Fitting a nanobody to an acidic face of a bacterial MmcQ/YjbR protein

A surface crowded with carboxylates is awkward to cover, because each one a binder buries gives up water and needs a polar partner in return. That is the problem on this bacterial MmcQ/YjbR family DNA-binding protein, where acidic helices lie beside proline-rich loops. Nothing here was measured: structures and outcomes alike come from computational prediction.

The target: MADVSREIVERLRAICLALPEAHEQTAWTGVRWRVRTRTFAHVLLIDDGRPDAYARFVADHGPVTVVTFRAPGDELEAHRQAGPPYFVARWGRDVVGLELREDTDWDELAELLTDSFCVMAPRKLVDRVERPGPAH

The starting nanobody: QVQLQESGGGLVQAGGSLRLSCAASGNTDSINRMGWYRQAPGKEREFVAAIGRTGRALYADSVKGRFTISRDNAKNTVYLQMNSLKPEDTAVYYCASKSRHYWGQGTQVTVSS

Here is the predicted structure of the unmutated complex.
């Protein structure tokens, strides 16, 4: 069974674990990042049409790596209408998926994952994100 | 620390156009995704449009086809070209960046019928 590449996981880890009290868990497939008991990012591989719950949203049955996250509800339909490489999952509340490609804008993805964290986290942790300083 | 300043609002007749600008200053190297939001009196603030560093744009259904968001990364400025304006577009328009952490002061757009 193929797994998400280490390079992709490491890059997502760097983004997600920079957020306050975020932690990483191996999921039933792939890797997820959580704050308290809530998942704000999940990366997985779709291969040979599996897992079916995700494969139905992508044109290629694999291998393709996807990351899912939460979007603010008022942006969800905009993601659906903008289309690939993004998709909206019908099984979850405000869940958006992104097919990771060579042309993925990782700086934009970092902001989207930060937005997802802020949707899921308690206010006091969100406040710590909302006071960023220069990174040096 | 980033400061955002909107401009370009005003009074316009229905069917008219306005172009809003949002100039970013300060530590702008960390700004990747910027967006426009609006709030009419007595209503909740709503999403209008957003644009990533690469230029990929998202639009609310209510403005798609009429509004265009764009950015000039060299000037750290985001624009909202608003065409075919309707009275329903009347609101204070805000720009925001970096996970909605930085907000401008807002600029009033009023569309008369």
């Amino acid at each position: 069974m193929a797994d998400v590449s280490r390079e992709i996981v490491e890059r997502l880890r760097a983004i997600c674990l920079a957020l306050p009290e975020a932690h990483e868990q191996t999921a039933w497939t792939g890797v997820r990042w959580r704050v308290r008991t809530r998942t704000f990012a999940h990366v997985l591989l779709i291969d040979d049409g599996r897992p079916d719950a995700y494969a139905r949203f992508v044109a290629d049955h694999g291998p393709v790596t996807v990351v899912t996250f939460r979007a603010p509800g008022d942006e969800l339909e905009a993601h659906r209408q903008a289309g690939p490489p993004y998709f909206v999952a019908r099984w979850g509340r405000d869940v958006v998926g992104l097919e990771l490609r060579e042309d993925t804008d990782w700086d934009e993805l970092a902001e989207l994952l930060t937005d997802s964290f802020c949707v899921m986290a308690p206010r006091k942790l969100v406040d710590r994100v909302e006071r960023p300083g220069p990174a040096h | 620390q980033v400061q955002l300043q909107e401009s370009g609002g005003g009074l316009v007749q229905a069917g008219g156009s306005l172009r809003l600008s949002c100039a970013a200053s300060g530590n702008t190297d960390s700004i990747n995704r910027m967006g426009w939001y609006r709030q009419a009196p007595g209503k909740e603030r709503e999403f209008v449009a957003a644009i990533g560093r690469t230029g990929r744009a998202l639009y609310a259904d209510s403005v798609k086809g009429r509004f265009t968001i764009s950015r000039d990364n060299a000037k750290n400025t985001v624009y909202l070209q608003m065409n075919s304006l309707k009275p329903e577009d009347t609101a204070v328009y805000y720009c925001a960046s970096k996970s909605r952490h930085y907000w401008g002061q807002g600029t009033q757009v009023t569309v008369s019928s």

Numbering is sequential along each chain, with no antibody scheme. Every edit is to the binder.

The first mutant combines p.Gly52Leu in CDR2 and p.Lys98Gly in CDR3, where the old residues only graze target Glu108 and Glu111, respectively. With these edits, the binder is predicted to attach much more firmly, and both are kept. Leu52 packs against target Glu108, the Gly98 backbone hydrogen-bonds to target Arg131, and binder Arg53 gains a salt bridge to target Asp105. Filling a gap and removing an underused lysine could each contribute.

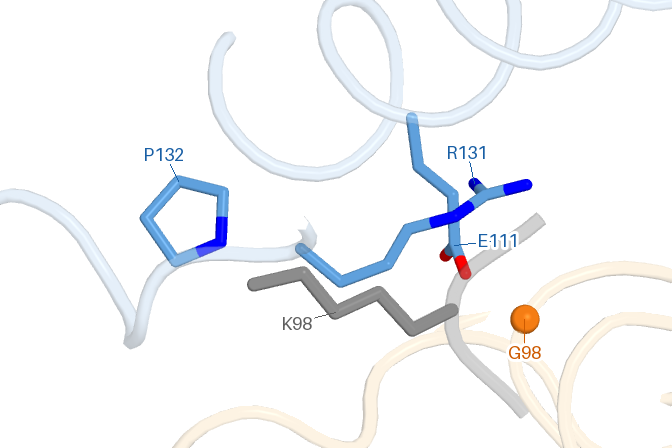
The p.Lys98Gly edit beside target Glu111, Arg131 and Pro132, with the old side chain gray, the new orange and target residues blue. Dashes in these pictures mark polar contacts in a single prediction; a bond that most other predictions lack is treated as absent in the text.

Next come p.Ser30Gly and p.Asn32His in CDR1, with p.Arg56His and p.Leu58Tyr in CDR2. Ser30 skims the target's Pro132–Pro134 stretch, and Asn32 rests on its Glu111. Arg56 packs on target Ala82 and Tyr86 and hydrogen-bonds to the Gly83 backbone, while Leu58 covers target Ala78 and His79. The predicted result is severe impairment. The binder shifts, Gly30 loses touch, both histidines make only glancing contact, and Tyr58 lies over target Ala78, Gln81 and Ala82. Histidine may lack the reach of Arg56, though the edits cannot be separated.

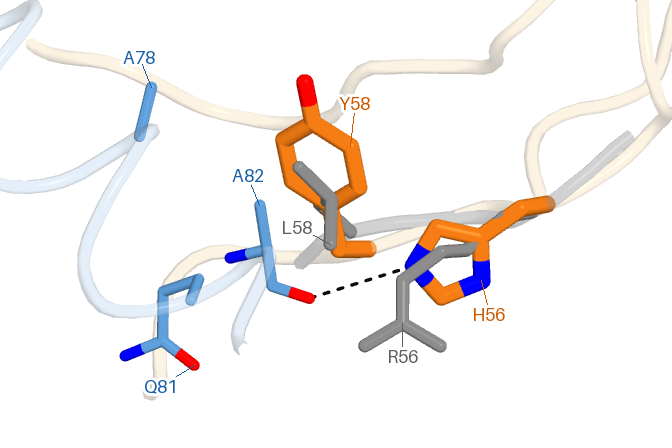
The p.Arg56His and p.Leu58Tyr edits with target Ala78, Gln81 and Ala82.

Another mutant joins p.Asp29Val, p.Ile31Asn and p.Asn32Phe in CDR1 to p.Ser99Phe in CDR3. Asp29 leans on target Pro134, Ile31 has no lasting partner, Asn32 meets target Glu111, and Ser99 hydrogen-bonds to target Asp115. Predicted binding is higher, and all four edits carry forward. Val29 is free of the target and Asn31 just brushes it, but Phe32 packs on target Pro132 and Phe99 on target Pro72, Asp115 and Val119. Burying nonpolar surface under the two rings is a plausible explanation, although neither is tested alone.

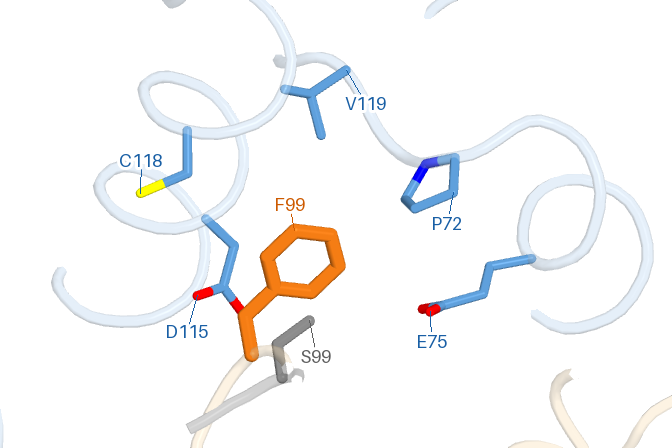
The p.Ser99Phe edit with target Pro72, Glu75, Asp115, Cys118 and Val119.

In CDR1, p.Arg33Phe replaces a residue that forms a salt bridge with target Glu75 and a backbone hydrogen bond with target Glu111. The modelled interface is far less stable, and no reliable binding arrangement emerges. A phenyl ring cannot compensate a carboxylate, so losing the ion pair is the likely cause.

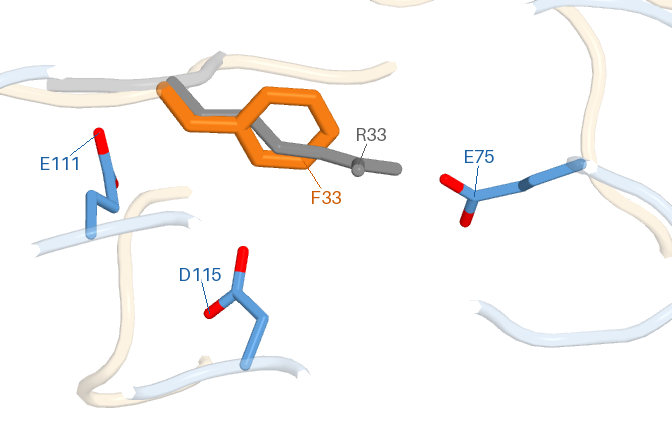
The p.Arg33Phe edit with target Glu75, Glu111 and Asp115.

Now p.Thr54Tyr in CDR2 accompanies p.Phe99Asn. Thr54 packs on target Asp105 and Glu108 and hydrogen-bonds to the latter, while Phe99 covers the target's Pro72–Val119 patch. This mutant is expected to bind far worse than the best design so far, and it cannot be placed with confidence. Tyrosine may be too large for the threonine's niche, asparagine too small and polar for the patch, or both.

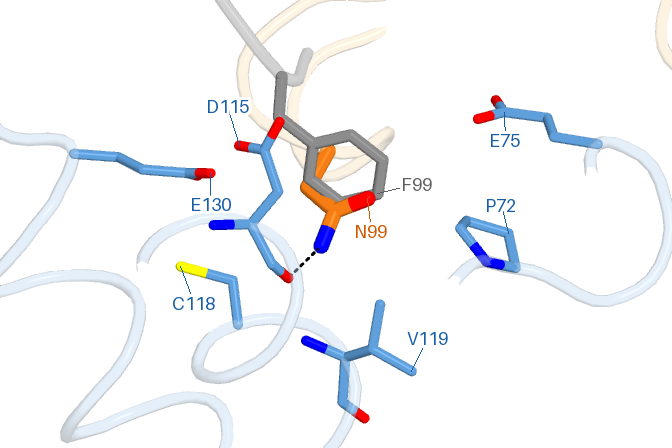
The p.Phe99Asn edit with target Pro72, Glu75, Asp115, Cys118, Val119 and Glu130.

Consider p.Asn31Ser, p.Leu58Val, p.Tyr59Trp and p.Phe99Leu together. Asn31 brushes target Glu111, and CDR2's Tyr59 skims target Ala78 and Gln81; Leu58 and Phe99 pack as before. The binder is predicted to hold much less firmly. It changes position, carrying Val58 to target Gln81 and Ala82 and Leu99 to target Glu111 and Leu112, while Ser31 and Trp59 contribute little. The smaller side chains at 58 and 99 may no longer keep it in register.

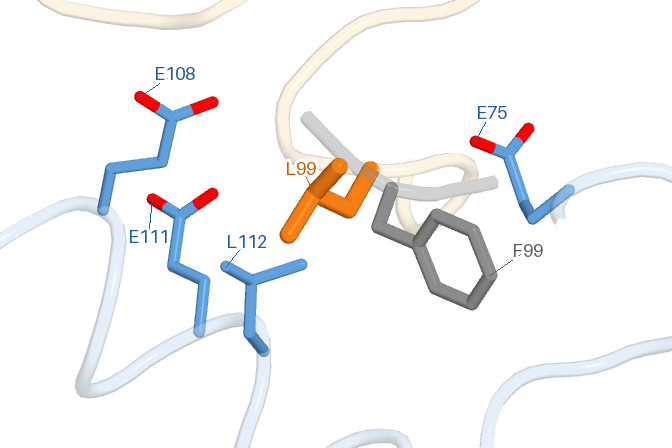
The p.Phe99Leu edit with target Glu75, Glu108, Glu111 and Leu112.

The following set is p.Asn31Ile, p.Thr54Arg, p.Gly98Asn and p.Phe99Ala. Asn31 and Gly98 lie at the fringe of target Glu111, Thr54 bonds to target Glu108, and Phe99 fills its patch. A large impairment is predicted. In a shifted complex, Arg54 pairs with target Asp105 and Asp107, but binder Arg53 loses Asp105. Ile31 makes a backbone hydrogen bond to target Arg131, Asn98 hardly engages, and Ala99 keeps to target Asp115 and Cys118. The new contacts apparently do not repay those surrendered.

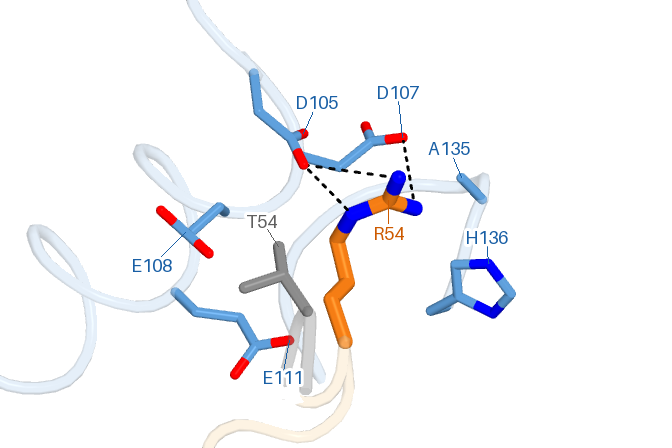
The p.Thr54Arg edit with target Asp105, Asp107, Glu108, Glu111, Ala135 and His136.

With p.Arg56Trp and CDR3's p.His101Glu, the residues replaced are the arginine bonded to the target's Gly83 backbone and a histidine packed on target Arg131. Computed binding is much lower, with no dependable placement. Tryptophan probably cannot reproduce the arginine's hydrogen bond. Glutamate might seem to suit target Arg131, but it also brings negative charge to an acidic face.

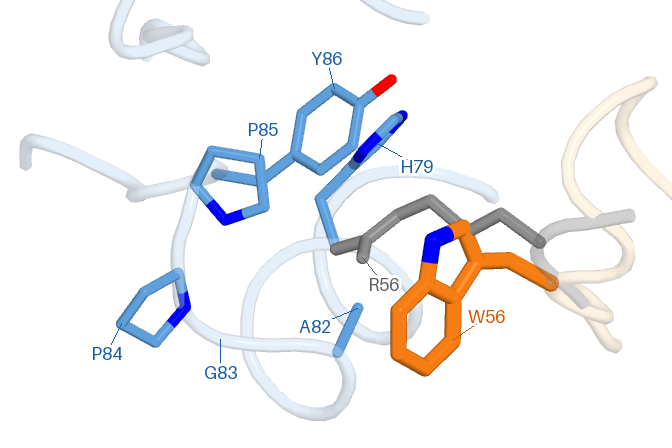
The p.Arg56Trp edit with target His79, Ala82, Gly83, Pro84, Pro85 and Tyr86.

Edits p.Gly26Trp, p.Arg53Asn, p.Ala57Phe and p.Tyr102Phe span the three CDRs. Arg53 forms salt bridges with target Asp105 and Asp107. The others touch lightly: Gly26 at target Gly133 and Pro134, Ala57 at target Ala82, and Tyr102 at target Arg131 and Pro132. The interface is predicted to be much less stable, and no convincing complex forms. Losing the Arg53 charge is an obvious suspect, but added bulk at 26 or 57 could also matter.

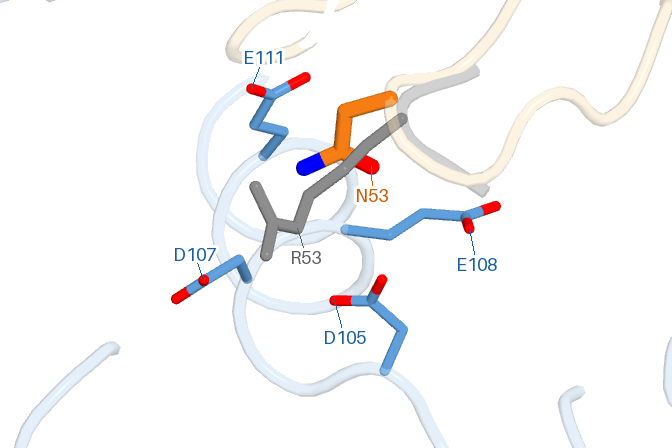
The p.Arg53Asn edit with target Asp105, Asp107, Glu108 and Glu111.

Then come p.Leu52Glu, p.Leu58Ile, p.Phe99Tyr and p.Tyr102Arg. The leucines pack on target Glu108 and on target Ala78 and His79, respectively, with Phe99 on its patch and Tyr102 at the rim. Predicted affinity falls well below that of the best design so far. The binder moves: Glu52 leaves target Glu108, Ile58 slides to target Gln81 and Ala82, Tyr99 relocates to target Glu108, Glu111 and Leu112, and Arg102 scarcely touches. Repulsion between the glutamates could drive this, though the edit at 52 is not isolated.

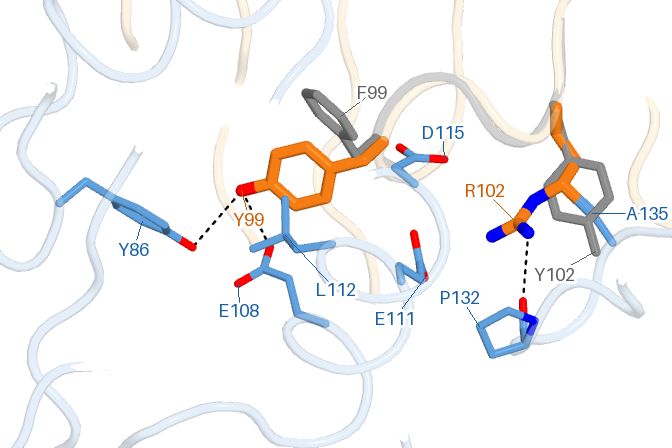
The p.Phe99Tyr and p.Tyr102Arg edits with target Tyr86, Glu108, Glu111, Leu112, Asp115, Pro132 and Ala135.

In the mutant with p.Asn31Leu, p.Arg53His, p.Ala57Ser and p.Gly98Leu, only the old Arg53 is closely engaged, with target Asp105, Asp107 and Glu108. The other three graze target Glu111 or Ala82. Attachment is expected to be far weaker, and the binder finds no trustworthy position. Histidine, like asparagine, is shorter than arginine and mostly uncharged, so lost ion pairs could explain both mutants, although each carries other edits.

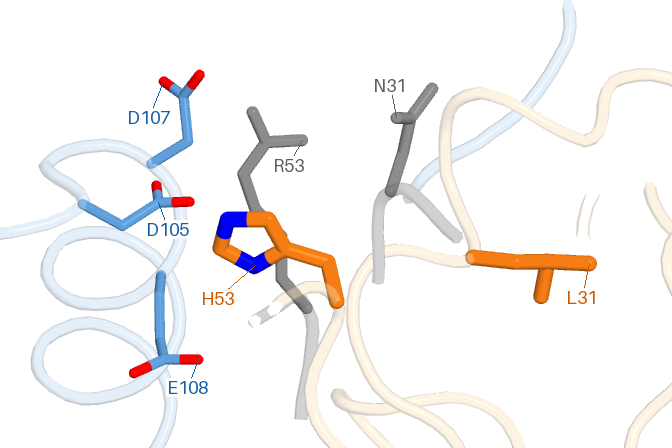
The p.Arg53His and p.Asn31Leu edits with target Asp105, Asp107 and Glu108.

Here p.Thr54Arg appears alone, replacing the threonine hydrogen-bonded to target Glu108. The computed effect is a large impairment. Arg54 does form salt bridges with target Asp105 and Asp107, but the threonine's bonds disappear, binder Arg53 stops packing on Asp105, and binder Arg56 trades the target's Gly83 backbone for Glu108. The extra arginine seems to compete with its neighbours and disturb a well-fitted loop.

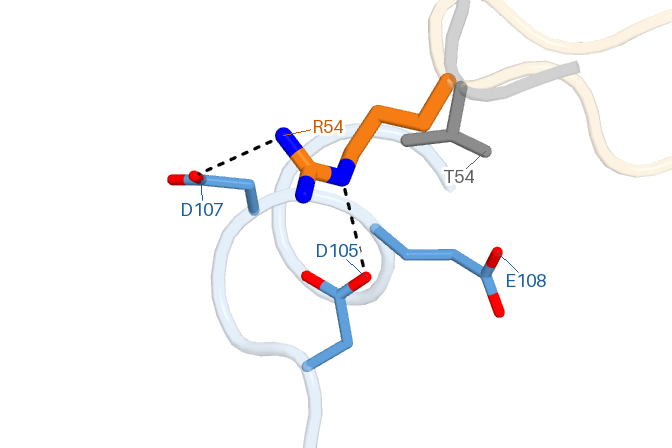
The p.Thr54Arg edit with target Asp105, Asp107 and Glu108.

The pair p.Phe32Tyr and p.Phe99Met alters the rings on target Pro132 and the target's Pro72–Val119 patch. Predicted binding is about steady, and neither edit is adopted. Tyr32 keeps target Pro132 and adds Glu111, Met99 packs on target Glu111, Thr114 and Asp115, and binder Arg100 switches from target Asp74 to Asp115. A long, flexible nonpolar chain can apparently find alternative packing, at least alongside Tyr32.

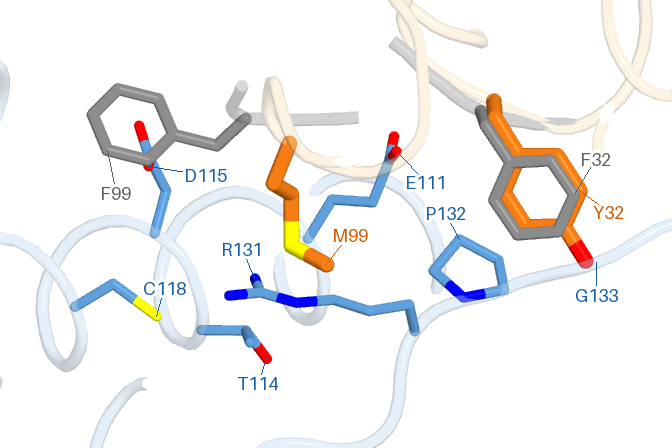
The p.Phe99Met and p.Phe32Tyr edits with target Glu111, Thr114, Asp115, Cys118, Arg131, Pro132 and Gly133.

In CDR1, p.Thr28Ile changes a residue with no persistent target contact. The modelled interface is more stable, and the edit is kept. Ile28 packs on target Gly133, binder Phe32 adds contact with target Glu111, and binder Gly98 regains its backbone hydrogen bond to target Arg131. The larger nonpolar side chain probably helps settle the target's C-terminal loop against the binder.

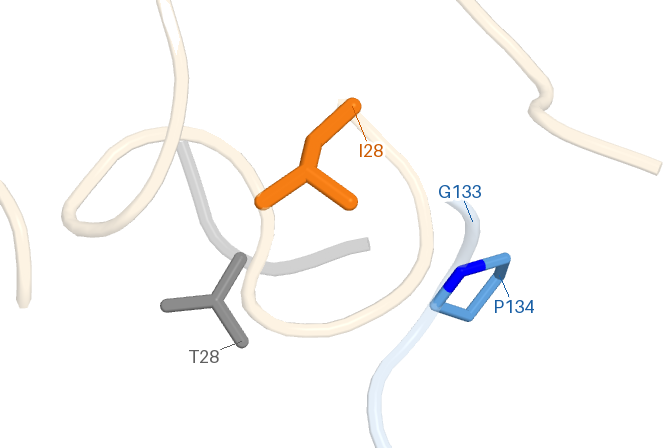
The p.Thr28Ile edit with target Gly133 and Pro134.

Nearby, p.Gly26Leu replaces a glycine just within reach of target Pro134. Binding is predicted to be far worse than for the best design so far. Leu26 finds no stable partner, and the contacts of binder Ile28 with target Gly133 and binder Gly98 with target Arg131 vanish. CDR1 may need a backbone conformation that favors glycine, which would also fit the earlier tryptophan mutant.

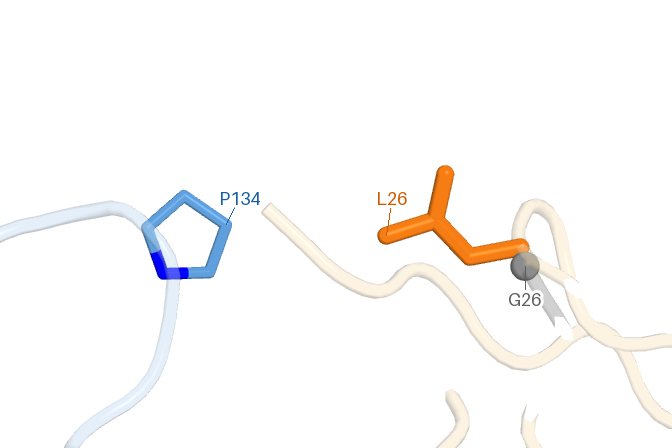
The p.Gly26Leu edit with target Pro134.

The best design overall carries p.Thr28Ile, p.Asp29Val, p.Ile31Asn, p.Asn32Phe, p.Gly52Leu, p.Lys98Gly and p.Ser99Phe. Its interface is modelled with confidence, and it is predicted to bind far better than the starting nanobody.

Its sequence: QVQLQESGGGLVQAGGSLRLSCAASGNIVSNFRMGWYRQAPGKEREFVAAILRTGRALYADSVKGRFTISRDNAKNTVYLQMNSLKPEDTAVYYCASGFRHYWGQGTQVTVSS

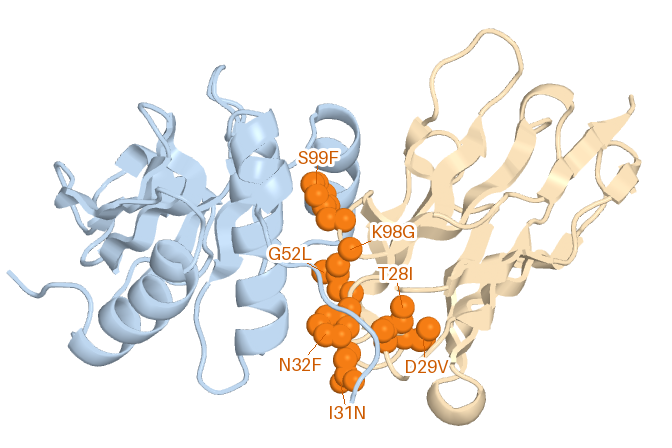
The whole final complex, with the target pale blue, the binder pale orange and side chains that differ from the start as orange spheres.

The predictions favor well-placed positive charges surrounded by nonpolar packing. Binder Arg33 and Arg100 meet the target's acids at Glu75 and Asp74, Arg53 pairs with target Asp105 and Asp107, and Arg56 reaches the target backbone at Ala82 and Gly83. Binder position 54 suits a small hydrogen-bonding threonine against target Glu108. The favored packing comes from binder Leu52 on target Glu108, Leu58 on target Ala78 and His79, a large nonpolar residue at 99 near target Asp115, and Ile28 and an aromatic at 32 along the target's C-terminal loop, with glycines at binder positions 26 and 98.

The predictions argue against replacing Arg33, enlarging Gly26 or adding arginine at 54. Less directly, since other edits came along, they discourage new acidic residues, small or polar side chains at 99, and substitutions at 53, 56 and 58. On this acidic face, where a positive charge sits appears to matter more than how many the binder carries.